# Reading a minibinder interface on a Brassicales protein

The target, a mitochondrial glycoprotein family protein from Brassicales: MASLVRRAASRLVGSCGKSRFSVNSLGAHGRMRYLTPSISRNNPFSTSARKKASSNDPLLRVIETEIGFAEQADDYDRVEETPNGFPFKMEDKPGSKVVTLTRDYQGESVVVEVHMTNLVTGEKGDDEESEEEEEHEDKPDKPKQSNVPLLVTLSKKTGPSLEFRCTAFPDKIVIKDMWVTFPDDPSKDELAYEGPSFRVLDEKLRKAFHRYIEIRGITPGMINFLHEYMINKDSKEHLLWLKTLKNFVKS

The starting 65-residue minibinder: DVPPFRAEMVIKIVQREAFRAQRKGKISMKQLIKLFNEGSRLAQNGASAEDLEKLVDRFERFLNQ

Predicted complex (target, then binder):
């Protein structure tokens, strides 16, 4: 919702702490000129309730301020469950930096670990869509692109598994690496030959592997939802982390 | 400039809602990529309050087409 986004921006920008320059920020917006200054006067409790507070009060106050702005700026429950026809079951544990997707595909186990790295700022250079001709067409000024790192594991009833390290961009999925693992024999798995870099494989083979994982549900169609979900999860985890810090400092 | 942490929160909200809007067919993939890349550049390089307002304005304009 556009109005949700504008209200959040106004709250976050206009309330850069309790600085006296908040008036200047509000004036710069113009749209929030009647944002009441009485908010700072709605503290019916004196600060005396914290007279025995430790030397940690300045830190605790800053943490509490950050929590307040994050909670009031956004509705984190707004992101819905998986879309209709989404082929995976999703497991998302609060406090974890990974979300796990699982499905069965014709007797195969398909597991996708969805990671949170580089969601907002992107990763420069390593996120080239094709990974082609990096030395010939190196573009040092190319902006970073958002990506969602994925670890895809394909397993059958017994024997080796295939693992794919993928990067999901807003419009496509790129396989960065692949290798074989041996979950039934940990000794063999520890010493297993890892194989060549994916990018040095023949082009037809690389394309065949892309199609192979797409057939199993690793598609651009799911990527847009994953970006939305993981960006939202990052914000929720940040809030949880602040609350954890508050409780530690407070206790 | 806006404190980087606050700017990043605004940018995340815009980016999340842009992905949602594109998934619902309300903006195009090209529009999504433009919004996302602008947000990413601002997060990397720093953003003024005006920069963030322009980002929000662009998102609203794309929604109203």
């Amino acid at each position: 919702m556009a109005s949700l986004v504008r209200r959040a921006a106004s709250r976050l920008v206009g309330s850069c702490g309790k600085s006296r320059f908040s008036v200047n920020s509000l004036g710069a917006h113009g749209r929030m000129r009647y944002l009441t200054p009485s908010i700072s006067r709605n503290n019916p409790f004196s600060t005396s309730a914290r007279k025995k507070a430790s030397s940690n009060d300045p830190l605790l106050r800053v943490i509490e301020t950050e929590i307040g702005f994050a909670e009031q700026a956004d509705d984190y429950d707004r992101v819905e469950e998986t879309p209709n026809g989404f082929p995976f079951k999703m497991e998302d544990k609060p406090g974890s930096k990974v979300v796990t997707l699982t499905r069965d595909y014709q007797g195969e186990s398909v597991v996708v670990e969805v990671h949170m790295t580089n969601l907002v700022t992107g990763e420069k250079g390593d996120d080239e869509e094709s990974e082609e001709e990096e030395e010939h067409e190196d573009k040092p000024d190319k902006p970073k692109q958002s990506n969602v790192p994925l670890l895809v594991t394909l397993s059958k009833k017994t024997g080796p598994s295939l693992e794919f390290r993928c990067t999901a961009f807003p419009d496509k999925i790129v396989i960065k690496d692949m290798w074989v693992t041996f979950p039934d024999d940990p000794s063999k798995d520890e010493l297993a030959y890892e194989g060549p870099s994916f990018r040095v494989l023949d082009e037809k083979l690389r394309k065949a592997f892309h199609r192979y994982i797409e057939i199993r549900g690793i598609t651009p169609g799911m990527i847009n939802f994953l970006h939305e979900y993981m960006i939202n999860k990052d914000s929720k985890e940040h809030l949880l982390w602040l609350k954890t810090l508050k409780n530690f400092v407070k206790s | 400039d806006v404190p980087p942490f606050r700017a990043e929160m605004v940018i995340k909200i815009v980016q999340r809602e842009a992905f949602r809007a594109q998934r619902k067919g309300k903006i195009s993939m090209k529009q999504l990529i433009k919004l996302f890349n602008e947000g990413s550049r601002l997060a990397q390089n720093g953003a003024s309050a005006e920069d963030l307002e322009k980002l929000v304005d662009r998102f609203e304009r794309f929604l109203n087409q």

The binder's first helix lies across the target's N-terminal helix, the stretch from F69 to V79, and the helix spanning N224 to H238. Its second helix reaches target loops near S146 and P170, and its third meets target A2, V5 and R6.

All structures here are models, and every verdict on binding is a computed prediction, not a measurement. Each variant is compared with the working design, the best so far.

## Helix 1 and its flanks

Binder R6 pairs with target E66 and touches F69, while binder F19 nestles among target P170, N224, H227, E228 and I231. What does R6H/F19N do?

Prediction: The pair is damaging and is set aside. H6 still reaches target E66 and F69 and adds L12, but N19 only hydrogen-bonds to the N224 backbone. Losing the ring's packing or the salt bridge could be responsible.

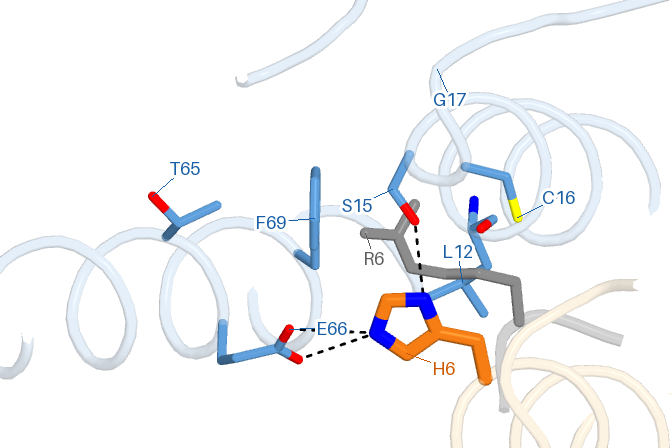
R6H near target L12, E66 and F69, with the old side chain gray, the new one orange and target residues blue. Throughout, dashed lines are the polar contacts of just the one model drawn; the text follows the consensus of the predictions, so the two can differ.

Binder R23 touches target F225 and pairs with E228; binder E60 touches target A2 and pairs with R6. How does R23E/E60F fare?

Prediction: It is severely damaging, with no reliable placement on the target. Both salt bridges are probably forfeited, and E23 would face the like-charged target E228.

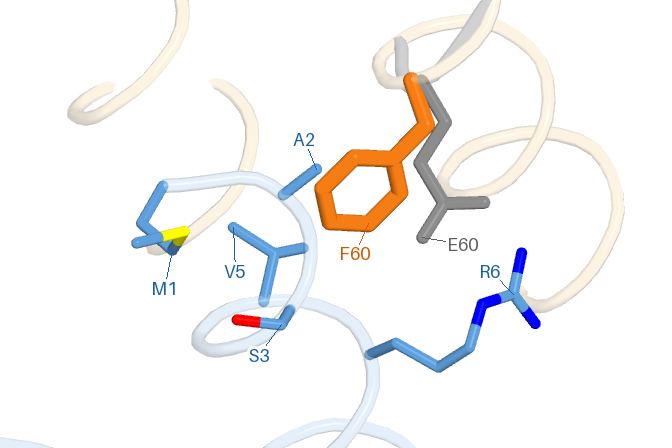
E60F, overlaid on the earlier pose, near target A2, V5 and R6.

Binder E8 grazes target V120. Binder R16 pairs with target D74, lies near R78 and contacts V79, E228, I231 and N232. What follows from E8M/R16I?

Prediction: The change is tolerated, with no clear gain, and is not kept. The binder shifts, M8 makes no stable contact, and I16 rests against target I231 and N232. Nonpolar packing, including new contacts from binder M9 and I13, may offset the lost salt bridge.

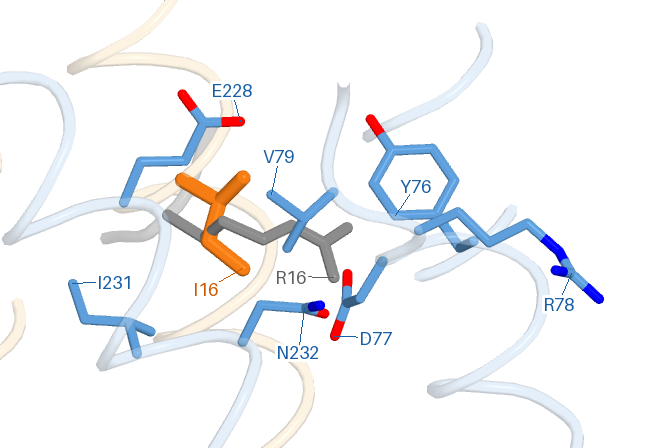
R16I near target R78, E228, I231 and N232.

Neither binder K24 nor R41 has a lasting hold on the target. Does K24E/R41Y matter?

Prediction: The variant is advantageous and becomes the working design. E24 only brushes target M1, Y41 makes no stable contact, and binder Q15 now meets target V120. These small changes do not clearly explain the gain.

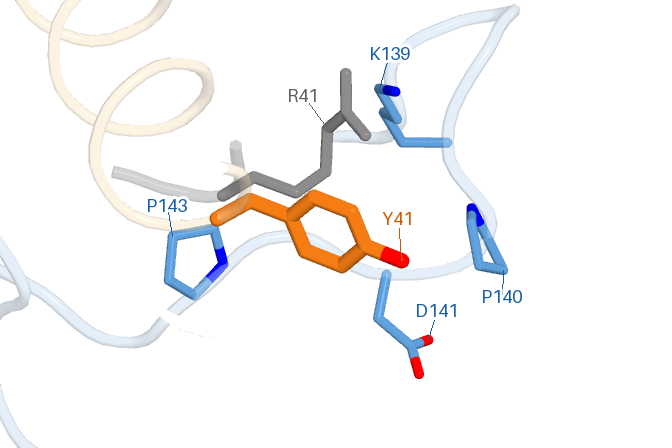
R41Y with target K139, P140, D141 and P143.

Binder E17 touches target M1 and V5 and pairs with R78, while binder D57 pairs with target R6. What is expected of E17K/D57A?

Prediction: These mutations are damaging. K17 finds a new partner in target D77, but A57 loses contact. The new salt bridge apparently cannot replace those made to the target's arginines.

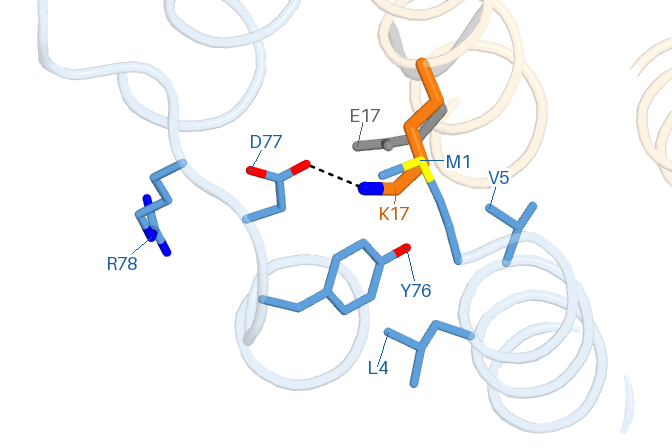
E17K near target V5, D77 and R78.

## Helix 2 and the central contacts

Binder N37 rests on target P143, and binder E53 skims target R6. Where does N37V/E53P lead?

Prediction: The result is damaging. Both positions keep their contacts, but binder Q15 and Q44 lose their hold on target V120 and T121. Proline may disturb helix 3, since it cannot donate a backbone hydrogen bond.

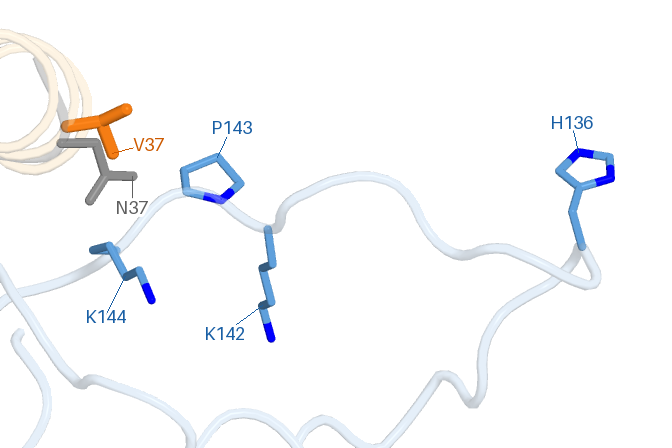
N37V beside target K142, P143 and K144.

Binder R16 still pairs with target D74, close to the positive R78, and binder F36 leans on target S146. What about R16K/F36Y?

Prediction: This pair is advantageous and joins the working design. K16 keeps the D74 salt bridge and the hydrogen bond to target N232 without crowding R78. Y36 hydrogen-bonds to the target S146 backbone and touches P170. Less repulsion, the added hydroxyl, or both may help.

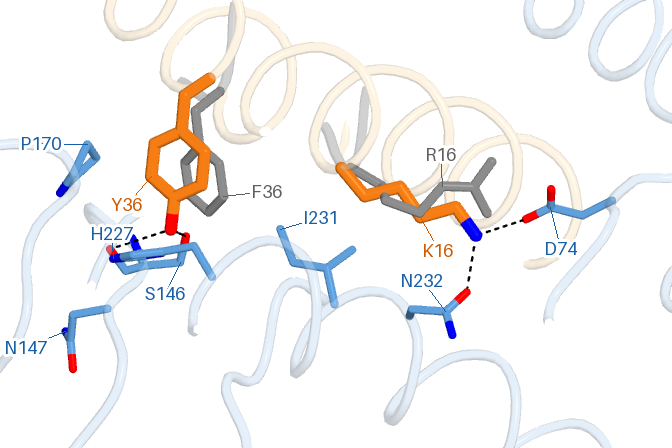
R16K and F36Y with target D74, S146, P170, I231 and N232.

Binder F5 lies against target E66, H238 and L242, whereas binder K54 has no stable partner. How does F5E/K54A turn out?

Prediction: Severe damage is expected, and the model finds no dependable binding mode. Placing an acid beside target E66 is a plausible cause, though K54A may contribute.

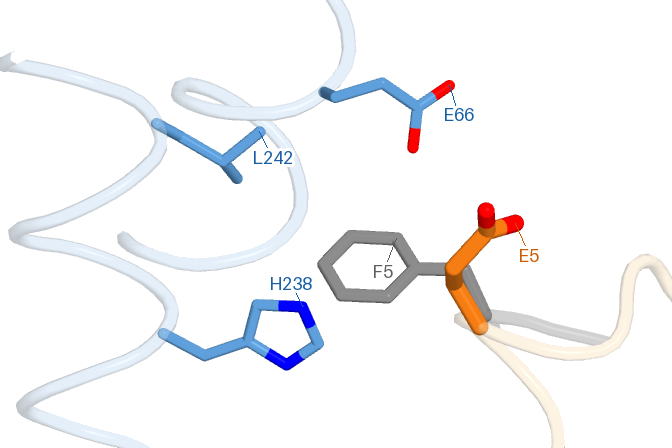
F5E, overlaid on the earlier pose, near target E66, H238 and L242.

Binder F19 sits among target P170, N224, H227, E228 and I231, and binder A49 just reaches target V13, S19 and F21. What does F19Q/A49E bring?

Prediction: The variant is severely damaging and cannot be placed with confidence. As with asparagine earlier, an amide probably cannot supply the ring's broad packing surface, although the new charge at 49 may also hurt.

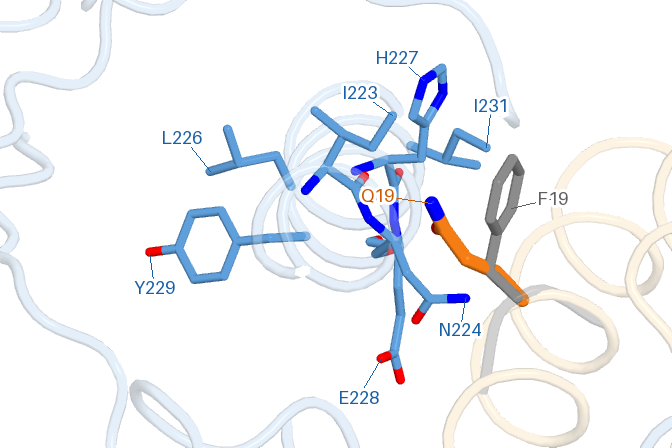
F19Q, overlaid on the earlier pose, near target N224, H227, E228 and I231.

Binder K16 pairs with target D74 and contacts E228, I231 and N232; binder M29 touches target D171. What happens with K16Q/M29L?

Prediction: The effect is severely damaging, leaving the binder's position uncertain. Glutamine offers neither lysine's charge nor the nonpolar packing of the tolerated isoleucine, which may explain it. M29L could share the blame.

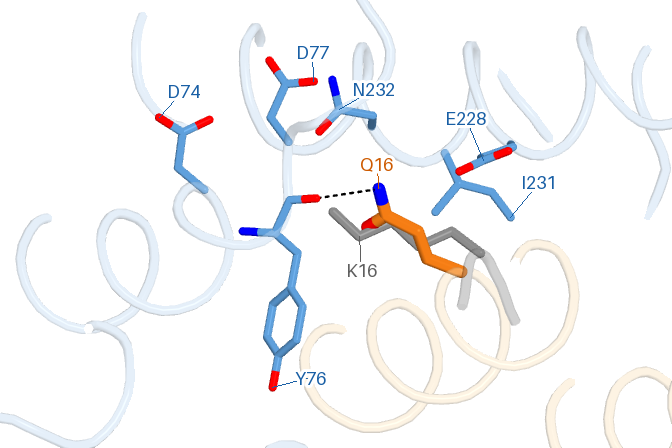
K16Q near target D74, E228, I231 and N232.

Binder E17 touches target V5 and pairs with R78, while binder N45 makes no lasting contact. How does E17I/N45S compare?

Prediction: It proves damaging in the model. I17 lies against target M1 and V5 but loses R78, and S45 stays unengaged. Together with E17K, this suggests that the acid's pairing with R78 matters.

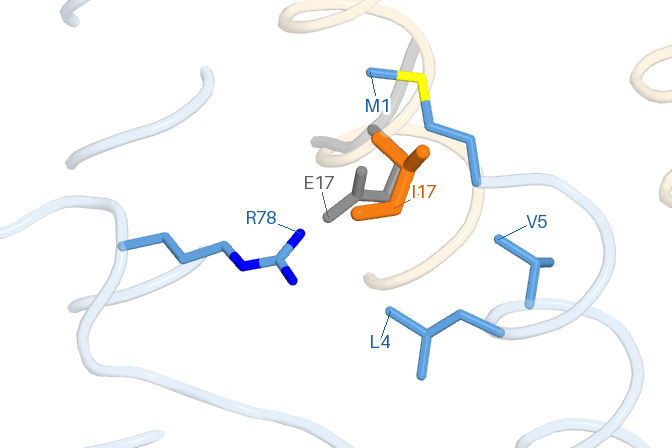
E17I near target M1, V5 and R78.

## Along helix 1 and its neighbours

Binder F5 still contacts target E66, H238 and L242, and binder K30 has no stable partner. What is the effect of F5K/K30D?

Prediction: The combination is advantageous and is carried forward. K5 touches only target H238, D30 makes no stable contact, and binder R23 gains target F225. Lysine may suit the vicinity of target E66 better than glutamate does, but no salt bridge appears, and the contacts leave the gain unexplained.

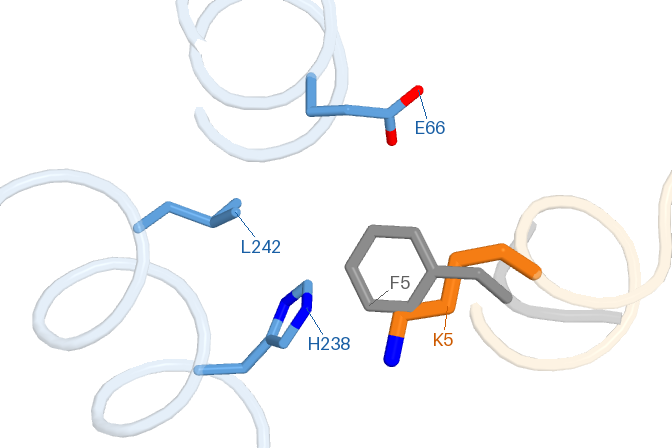
F5K near target E66, H238 and L242.

Binder K12 touches target I231 and pairs with D234, while binder V56 sits against target V5 and R6. How does the interface respond to K12F/V56F?

Prediction: The change is severely damaging. F12 adds target L119 and F56 adds target F21, but the D234 salt bridge disappears, and binder E17 and R20 lose contacts with target R78. The rings may nudge helix 1 out of place.

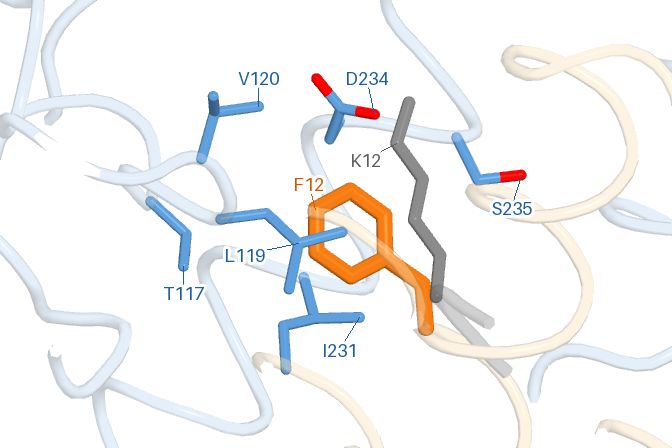
K12F near target L119, I231 and D234.

Binder F19 retains its contacts from target P170 to I231, and binder Y36 hydrogen-bonds to the target S146 backbone. What comes of F19I/Y36F?

Prediction: Together they are severely damaging. I19 no longer reaches target P170 or I231, F36 lacks the hydrogen bond, and binder K16 loses target D74. Nonpolar character alone seems insufficient at 19, though the missing hydroxyl may also count.

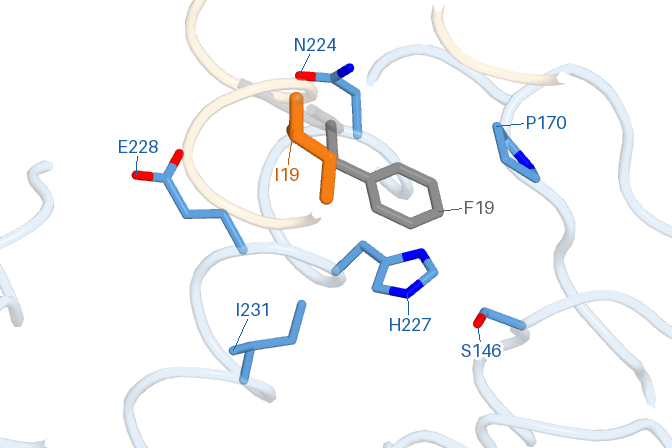
F19I among target P170, N224, H227, E228 and I231.

Binder K16 pairs with target D74. Binder R20 pairs with target E228 and hydrogen-bonds to the R78 backbone. What does K16A/R20E do?

Prediction: This variant is severely damaging, with no trustworthy arrangement of the complex. Alanine likely gives up both charge and packing, while E20 would confront target E228 with a like charge.

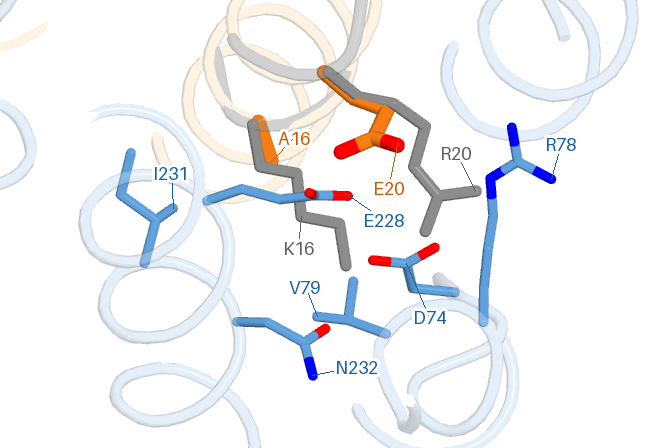
K16A and R20E, overlaid on the earlier pose, near target D74, R78 and E228.

Binder R20 links target R78 and E228, and binder E24 has no stable contact. Both substitutions in R20K/E24D preserve charge, so what is the outcome?

Prediction: They are severely damaging. K20 merely touches target E228, D24 stays unengaged, and binder K16 loses its bonds to target D74 and N232. Arginine's reach and forked hydrogen-bonding group may be needed to span this gap.

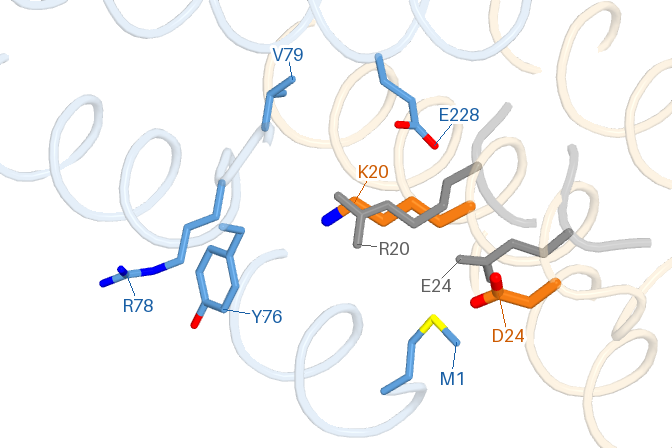
R20K and E24D with target M1, R78 and E228.

Binder V2 now has no lasting contact, while binder M29 rests on target P170 and D171. How does V2A/M29D fare?

Prediction: Severe damage is the computed outcome. A2 touches target V13, but D29 loses the loop, perhaps repelled by target D171. Since the leucine variant also fares badly, methionine's length and flexibility may matter too.

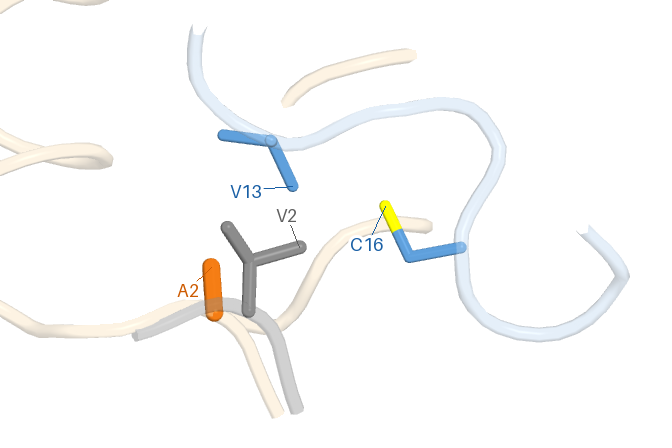
V2A near target V13 and C16.

## What this target wants

The best design carries F5K, R16K, K24E, K30D, F36Y and R41Y. It is predicted to bind far better than the start, with a confidently modelled interface.

Its sequence: DVPPKRAEMVIKIVQKEAFRAQREGKISMDQLIKLYNEGSYLAQNGASAEDLEKLVDRFERFLNQ

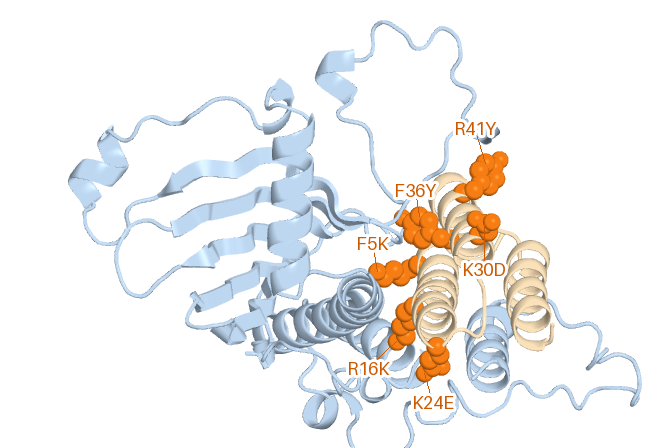
The final complex, with the target pale blue, the binder pale orange and side chains that differ from the start as orange spheres.

Mutations always come in pairs here, so individual preferences are inferences. The predictions favor an interface carried by helix 1, with phenylalanine at binder position 19 against target P170, H227 and I231. Around it they favor matched charges: binder K12 to target D234, K16 to D74, E17 to R78, and R20 and R23 to E228. Position 16 can also accommodate isoleucine in a shifted pose, whereas position 20 seems to need arginine itself.

On the flanks, the models favor lysine at binder position 5, methionine at 29 against target P170 and D171, tyrosine at 36 bonding to the target S146 backbone, and acids at 57 and 60 facing target R6. Binder M9, V10 and I13 supply nonpolar packing, though alternatives are untested.

The predictions argue against acids at binder positions 5, 20, 23 and 29, amides or isoleucine at 19, glutamine or alanine at 16, loss of the acid at 17, rings at 12 and 56 together, and proline within helix 3.